User: An aspartate on a strand of the Bernalvirus minor tail protein lies against the CDR2 loop of a designed nanobody.

The target sequence is: MSLKTFKQDPTARLDYPVDWSAYLEPGDSIATATARTDTPGDGFTVEDPVALLEDTTIVWIATNNAALGTYTVSVHIVTVAGREDERSIKIQVTEQ

The starting nanobody is: EVQLVESGGGLVQAGGSLRLSCVASGINFRLSVLAWYRQPPGNERDWVATIAMFSTDYADSVKGRFTVSRDNAKNTLYLQMNSLEPEDTATYYCWDYDSEIWGQGTLVTVSS

How do the two meet?

Expert: Every structure and every effect on binding described here is a computed prediction, with no laboratory measurement behind it. Numbering is sequential along each chain, without an antibody scheme. The aspartate is target D15, which hydrogen-bonds with binder M53, F54 and S55. Nearby, binder V33 rests on target F6 and P17, while CDR3 reaches target K4 and F6. Each step is compared with the reference, the best design so far.

User: What do A52S and F54Y do in CDR2?

Expert: They are predicted to stabilize the complex, and this design becomes the reference. A52 simply rests against target D15, whereas serine hydrogen-bonds to its side chain and backbone. Y54 keeps phenylalanine's contacts with target D15 and W60. The serine's bonds are a plausible cause, though the replacements come together.

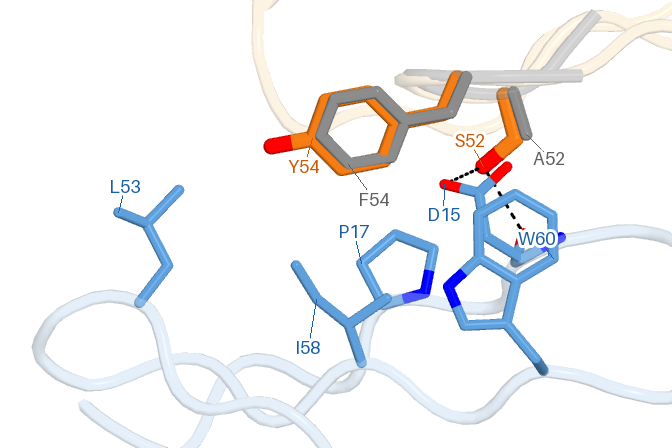
A52S and F54Y near target D15 and W60, with old side chains gray, new ones orange and target residues blue. These views use one predicted model apiece and draw its polar contacts as dashes; the description keeps to bonds found in a majority of the models.

User: And S52N with M53G?

Expert: The pair is predicted to destabilize the complex greatly, leaving no reliable binding arrangement. Asparagine may fit target D15 less well than serine, and glycine has no side chain to replace methionine's packing on target P17 and I58.

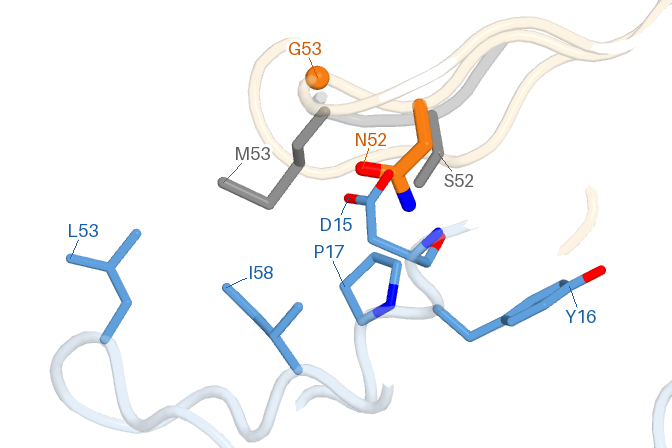
S52N and M53G, laid onto the earlier pose, near target D15, P17 and I58.

User: How about L31G, in CDR1, with Y54H?

Expert: Destabilization is predicted, and the nanobody's placement becomes uncertain. L31 only grazes the target, while Y54 lies against target D15 and W60. The smaller, more polar histidine may cover that surface poorly, or glycine may loosen CDR1.

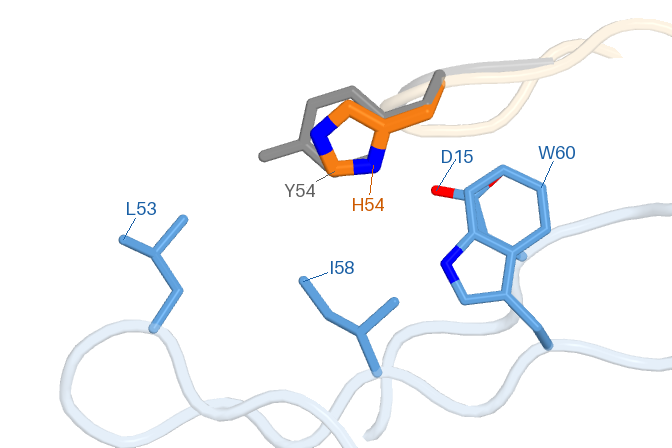
Y54H near target D15, I58 and W60.

User: What about L31D and Y58R?

Expert: These are predicted to destabilize the complex severely, with no trustworthy docking. The original residues make only glancing contact, L31 around target L53 and Y58 at target D9, so lost contacts explain little.

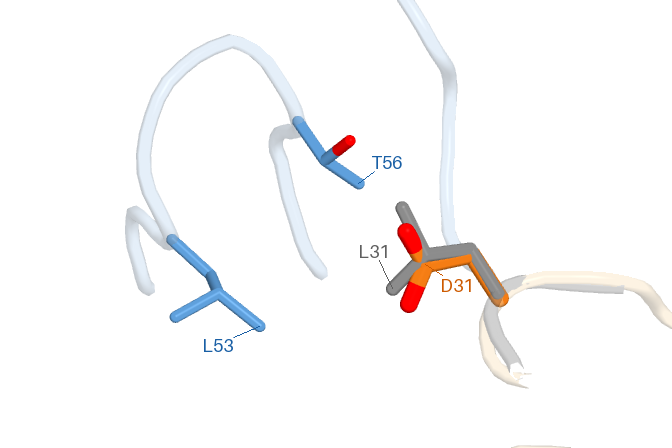
L31D, laid onto the earlier pose, near target L53 and T56.

User: What follows from V33M and D98N?

Expert: A large stabilization is predicted, making this the new reference. Valine touches target F6 and P17, while the longer methionine spans L14, Y16 and P17, probably filling that hydrophobic surface better. In CDR3, N98 gives up a salt bridge to target K4, keeps the backbone bond there and gains a hydrogen bond to target D19. A neutral amide may suit that acidic neighbor better than aspartate does.

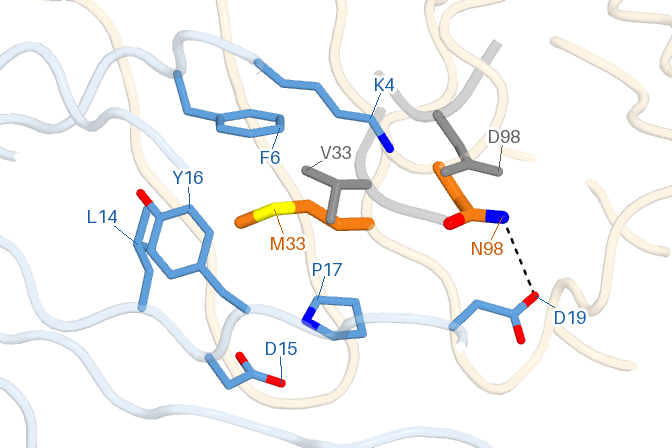
V33M and D98N near target K4, L14, Y16, P17 and D19.

User: How do S55W and Y97V fare?

Expert: They are predicted to destabilize the complex sharply, and no clear pose emerges. S55 sits against target L14 and W60 and hydrogen-bonds to D15, a setting probably too tight for tryptophan. Valine is also unlikely to match Y97's reach across target K4, F6, P17 and I89.

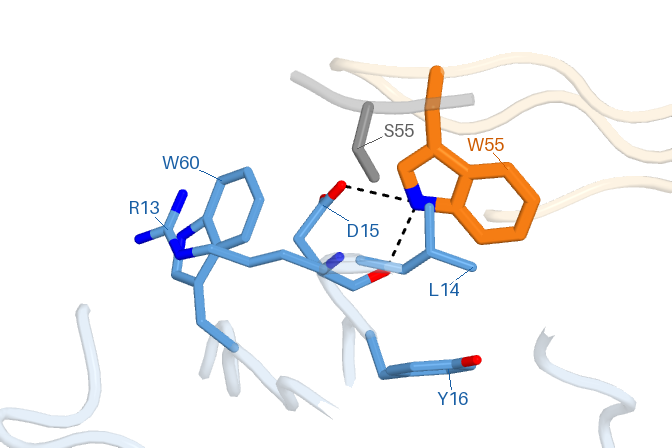
S55W near target L14, D15 and W60.

User: What if Y54A, D57Y and N98A are combined?

Expert: The prediction is strong destabilization, without a dependable pose. The alanines remove the ring lying on target W60 and the amide bonded to target D19. Tyrosine removes a like-charge pairing with target D9, but also the aspartate that bonds to D9's backbone. Their effects cannot be separated.

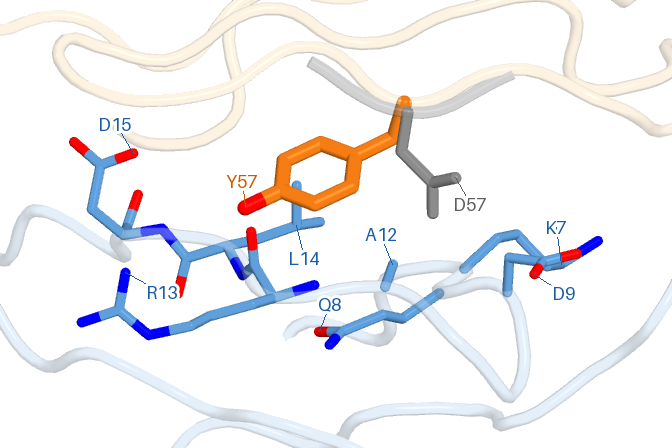
D57Y, laid onto the earlier pose, near target D9, A12 and L14.

User: And M33H with S55Q?

Expert: This step is predicted to destabilize the complex heavily, leaving its geometry unresolved. Histidine puts a polar ring where methionine covers target L14, Y16 and P17. Glutamine can hydrogen-bond, but may be too long to meet target D15 as serine does.

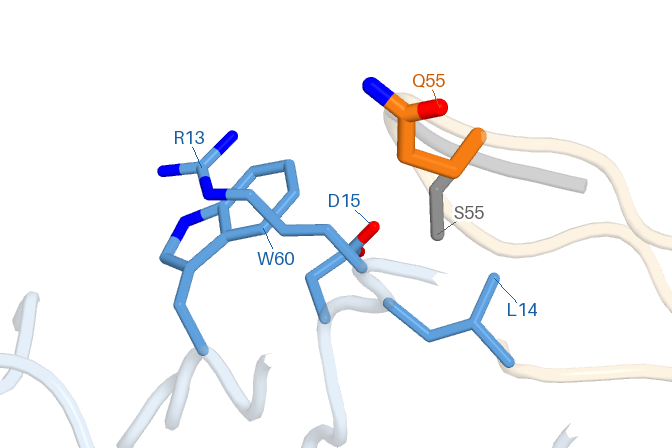
S55Q near target L14, D15 and W60.

User: What happens with S55I and D57K?

Expert: They are predicted to destabilize the complex greatly, and no convincing placement is found. Isoleucine lacks serine's hydroxyl for target D15. Lysine could in principle complement target D9, but any such benefit fails to rescue the pair.

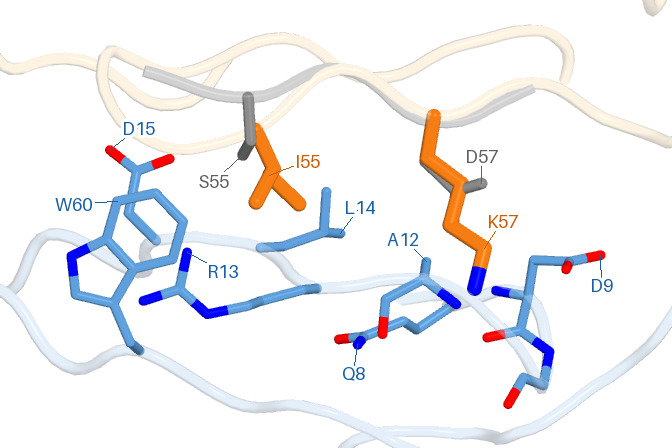
S55I and D57K, laid onto the earlier pose, near target D9, L14 and D15.

User: What about S52G and Y54F?

Expert: A large destabilization is predicted. G52 hardly reaches target D15 and loses serine's hydrogen bonds, while F54 retains tyrosine's contacts with target D15 and W60. The contacts point toward position 52, without clearing the phenylalanine.

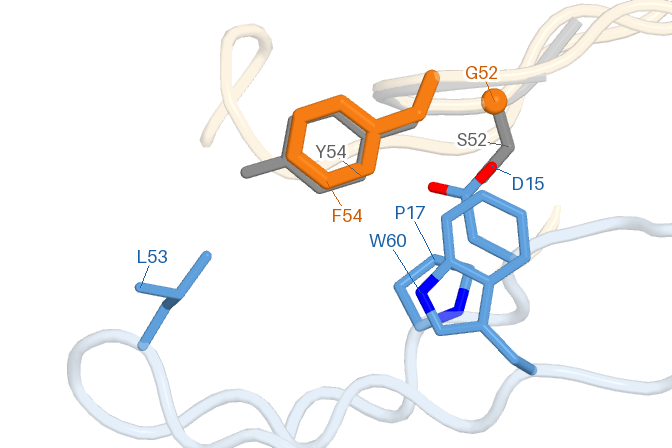
S52G and Y54F near target D15 and W60.

User: How do S32P and Y97N compare?

Expert: They are predicted to destabilize the complex. N97 keeps only target F6 from tyrosine's broad footprint. P32 loses serine's faint touch on target P17, and neighboring CDR1 residues let go of target E54, perhaps because proline reshapes the loop.

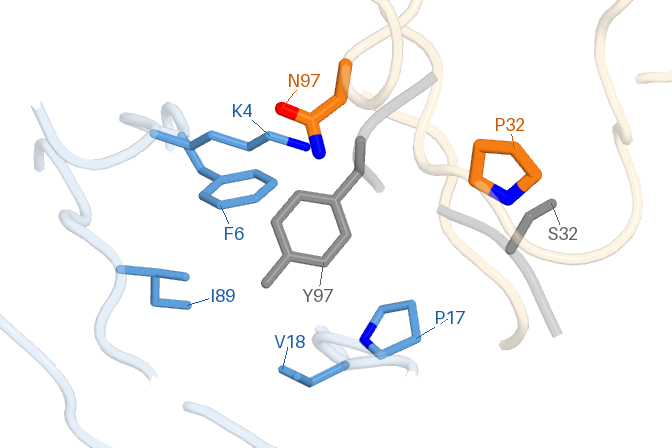
S32P and Y97N near target K4, F6, P17 and I89.

User: And S52R with Y58I?

Expert: Predicted stability is essentially unchanged, so the reference stays. Arginine keeps the bond to target D15's backbone, adds one to Y16 and lies along L14, which may offset losing serine's bond to the D15 side chain. I58 drops a marginal contact with target D9.

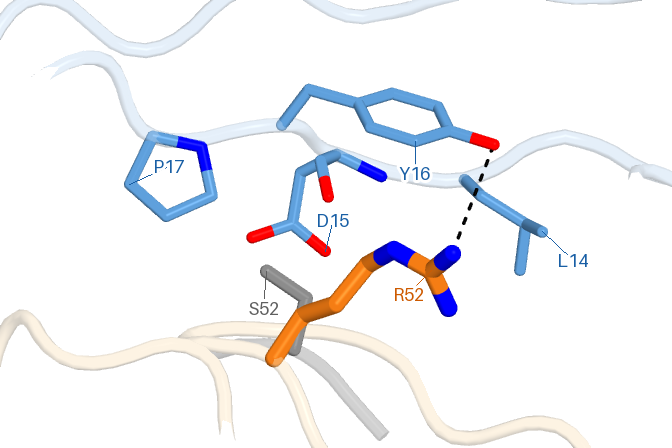
S52R near target L14, D15 and Y16.

User: What do L31Q, Y97W and N98W do?

Expert: Together they are predicted to stabilize the complex, and all are carried into the reference. Q31 still rests on target L53 and adds hydrogen bonds to target E54 and T56. W97 loses a backbone bond to target K4 but extends tyrosine's packing to Y16. W98 keeps its own backbone bond to K4 and trades the hydrogen bond to D19 for packing across target K4, V18 and D19. Broader aromatic coverage and the glutamine's bonds may both contribute.

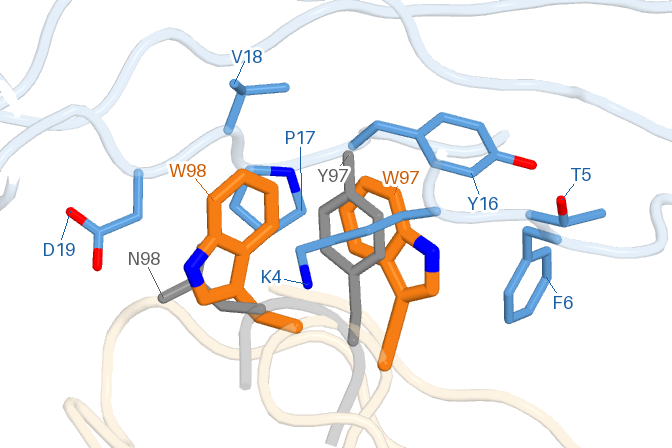
Y97W and N98W near target K4, F6, Y16, V18 and D19.

User: What about M33R, Y54F and W97F?

Expert: They are predicted to destabilize the complex substantially. R33 gains a bond to target D15's backbone but leaves F6 and L14. F97 touches only target F6, and F54 keeps tyrosine's contacts. Thinner hydrophobic packing is a likely explanation.

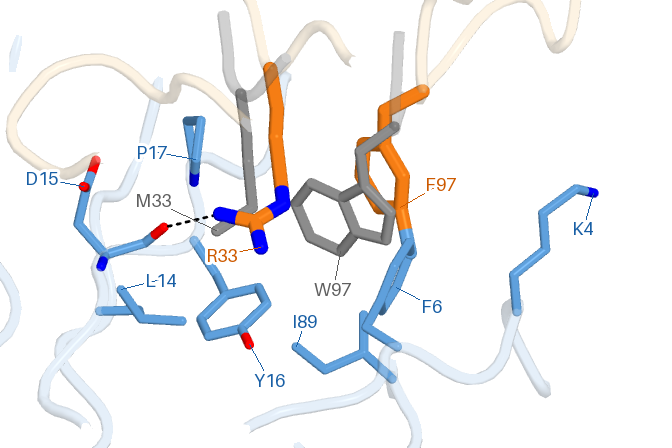
M33R and W97F near target F6, L14, D15, Y16 and P17.

User: And S55P with W95D?

Expert: Severe destabilization is predicted, with no credible pose. Proline has neither a hydroxyl nor a backbone NH to offer target D15. Aspartate replaces the CDR3 ring resting on target F6 with a charge, probably a poor partner for it.

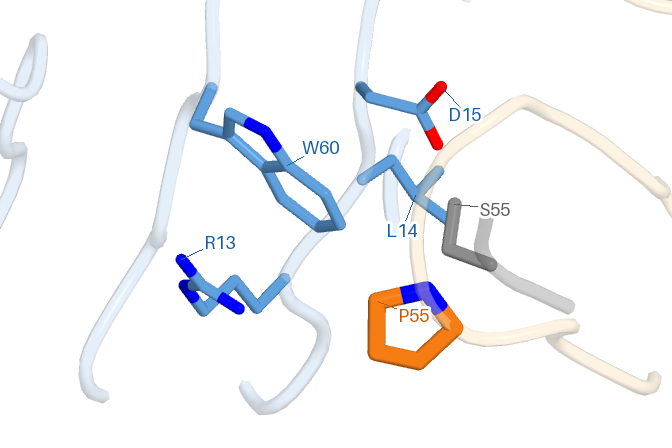
S55P, laid onto the earlier pose, near target L14, D15 and W60.

User: How does M33V with Y54F turn out?

Expert: This return to two starting residues is predicted to destabilize the complex greatly. Valine holds target F6 and P17 but falls short of L14 and Y16, which fits a need for methionine's reach. Phenylalanine again preserves tyrosine's contacts, so they do not reveal any role for its missing hydroxyl.

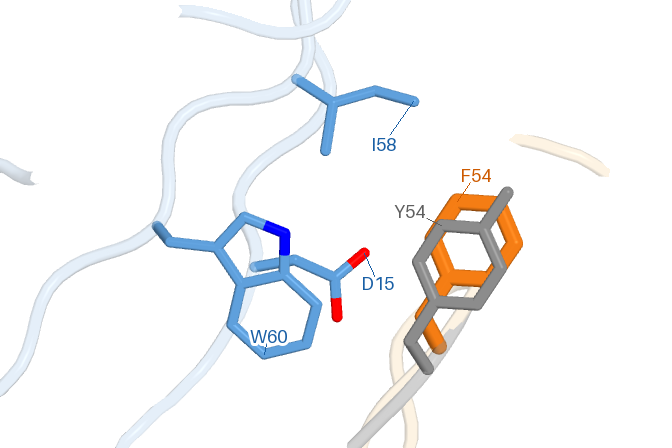
Y54F near target D15, I58 and W60.

User: What of S52A and S55Y?

Expert: They are predicted to destabilize the complex strongly, and the docking becomes unreliable. Both serines that hydrogen-bond to target D15 are gone, and tyrosine probably crowds the space beside target L14 and W60.

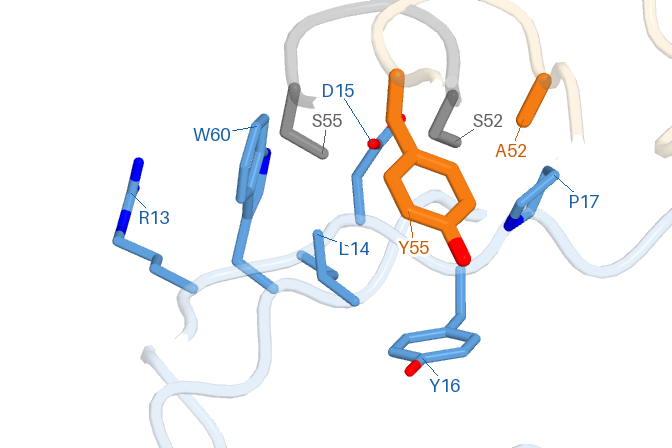
S52A and S55Y near target L14, D15 and W60.

User: And S55G with T56D?

Expert: The complex is predicted to be destabilized. G55 keeps a backbone bond to target D15 but loses serine's other bonds and its packing on target L14 and W60. Binder residue 56 skims L14 either way. Avoiding bulk at 55 seems insufficient without the hydroxyl.

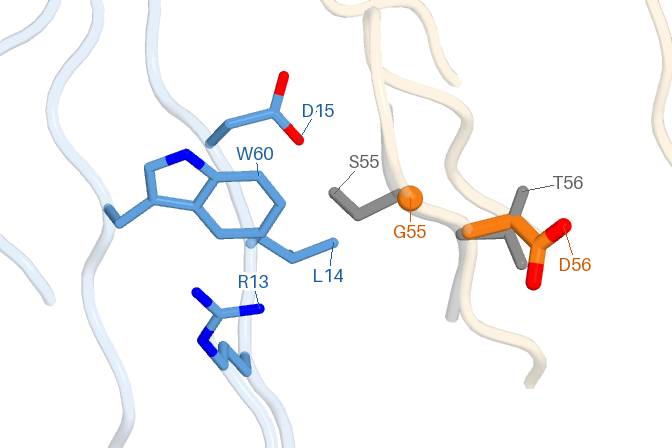
S55G and T56D near target L14, D15 and W60.

User: What happens with R30L and S55Y?

Expert: A large destabilization is predicted. Leucine forfeits R30's salt bridge to target E54. Y55 touches only target L14, with no bonds to D15, and S52 also loses its bond to that residue's backbone, suggesting that the ring displaces CDR2.

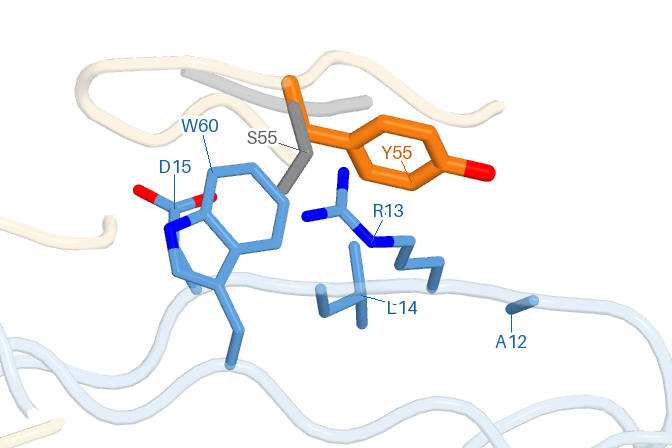
S55Y near target L14, D15 and W60.

User: Which design is best overall?

Expert: The one carrying L31Q, V33M, A52S, F54Y, Y97W and D98W. It has a confidently modelled interface and is predicted to form a far more stable complex than the start.

Its sequence is: EVQLVESGGGLVQAGGSLRLSCVASGINFRQSMLAWYRQPPGNERDWVATISMYSTDYADSVKGRFTVSRDNAKNTLYLQMNSLEPEDTATYYCWDWWSEIWGQGTLVTVSS

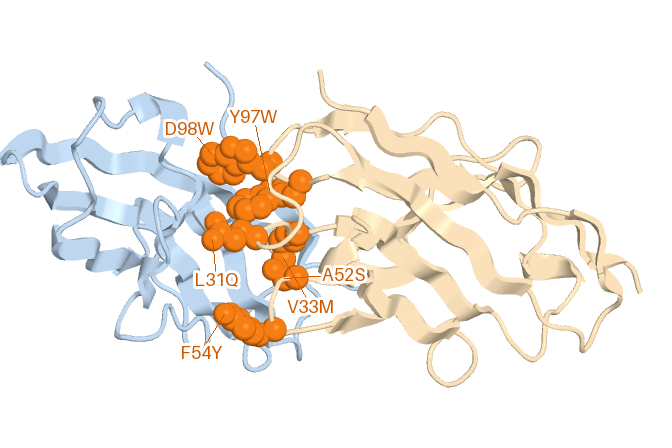
The final complex, with the target pale blue, the binder pale orange and side chains that differ from the start as orange spheres.

User: So what does this target want from a binder?

Expert: The predictions favor a CDR2 that surrounds target D15 with hydrogen bonds: serine at 55, a donor such as serine at 52 (arginine appears tolerated), and backbone bonds from 53 and 54, with tyrosine at 54 covering target W60. They favor a long hydrophobic side chain at 33 and large aromatics at 95, 97 and 98 over the patch around target F6, Y16, P17 and V18. At the edge, binder R30 and Q31 supply polar partners for target E54.

They disfavor replacing S55, removing the donor at 52, putting short or polar residues at 33, and shrinking the ring at 97. Every step changes several residues, so these preferences are inferences from combinations.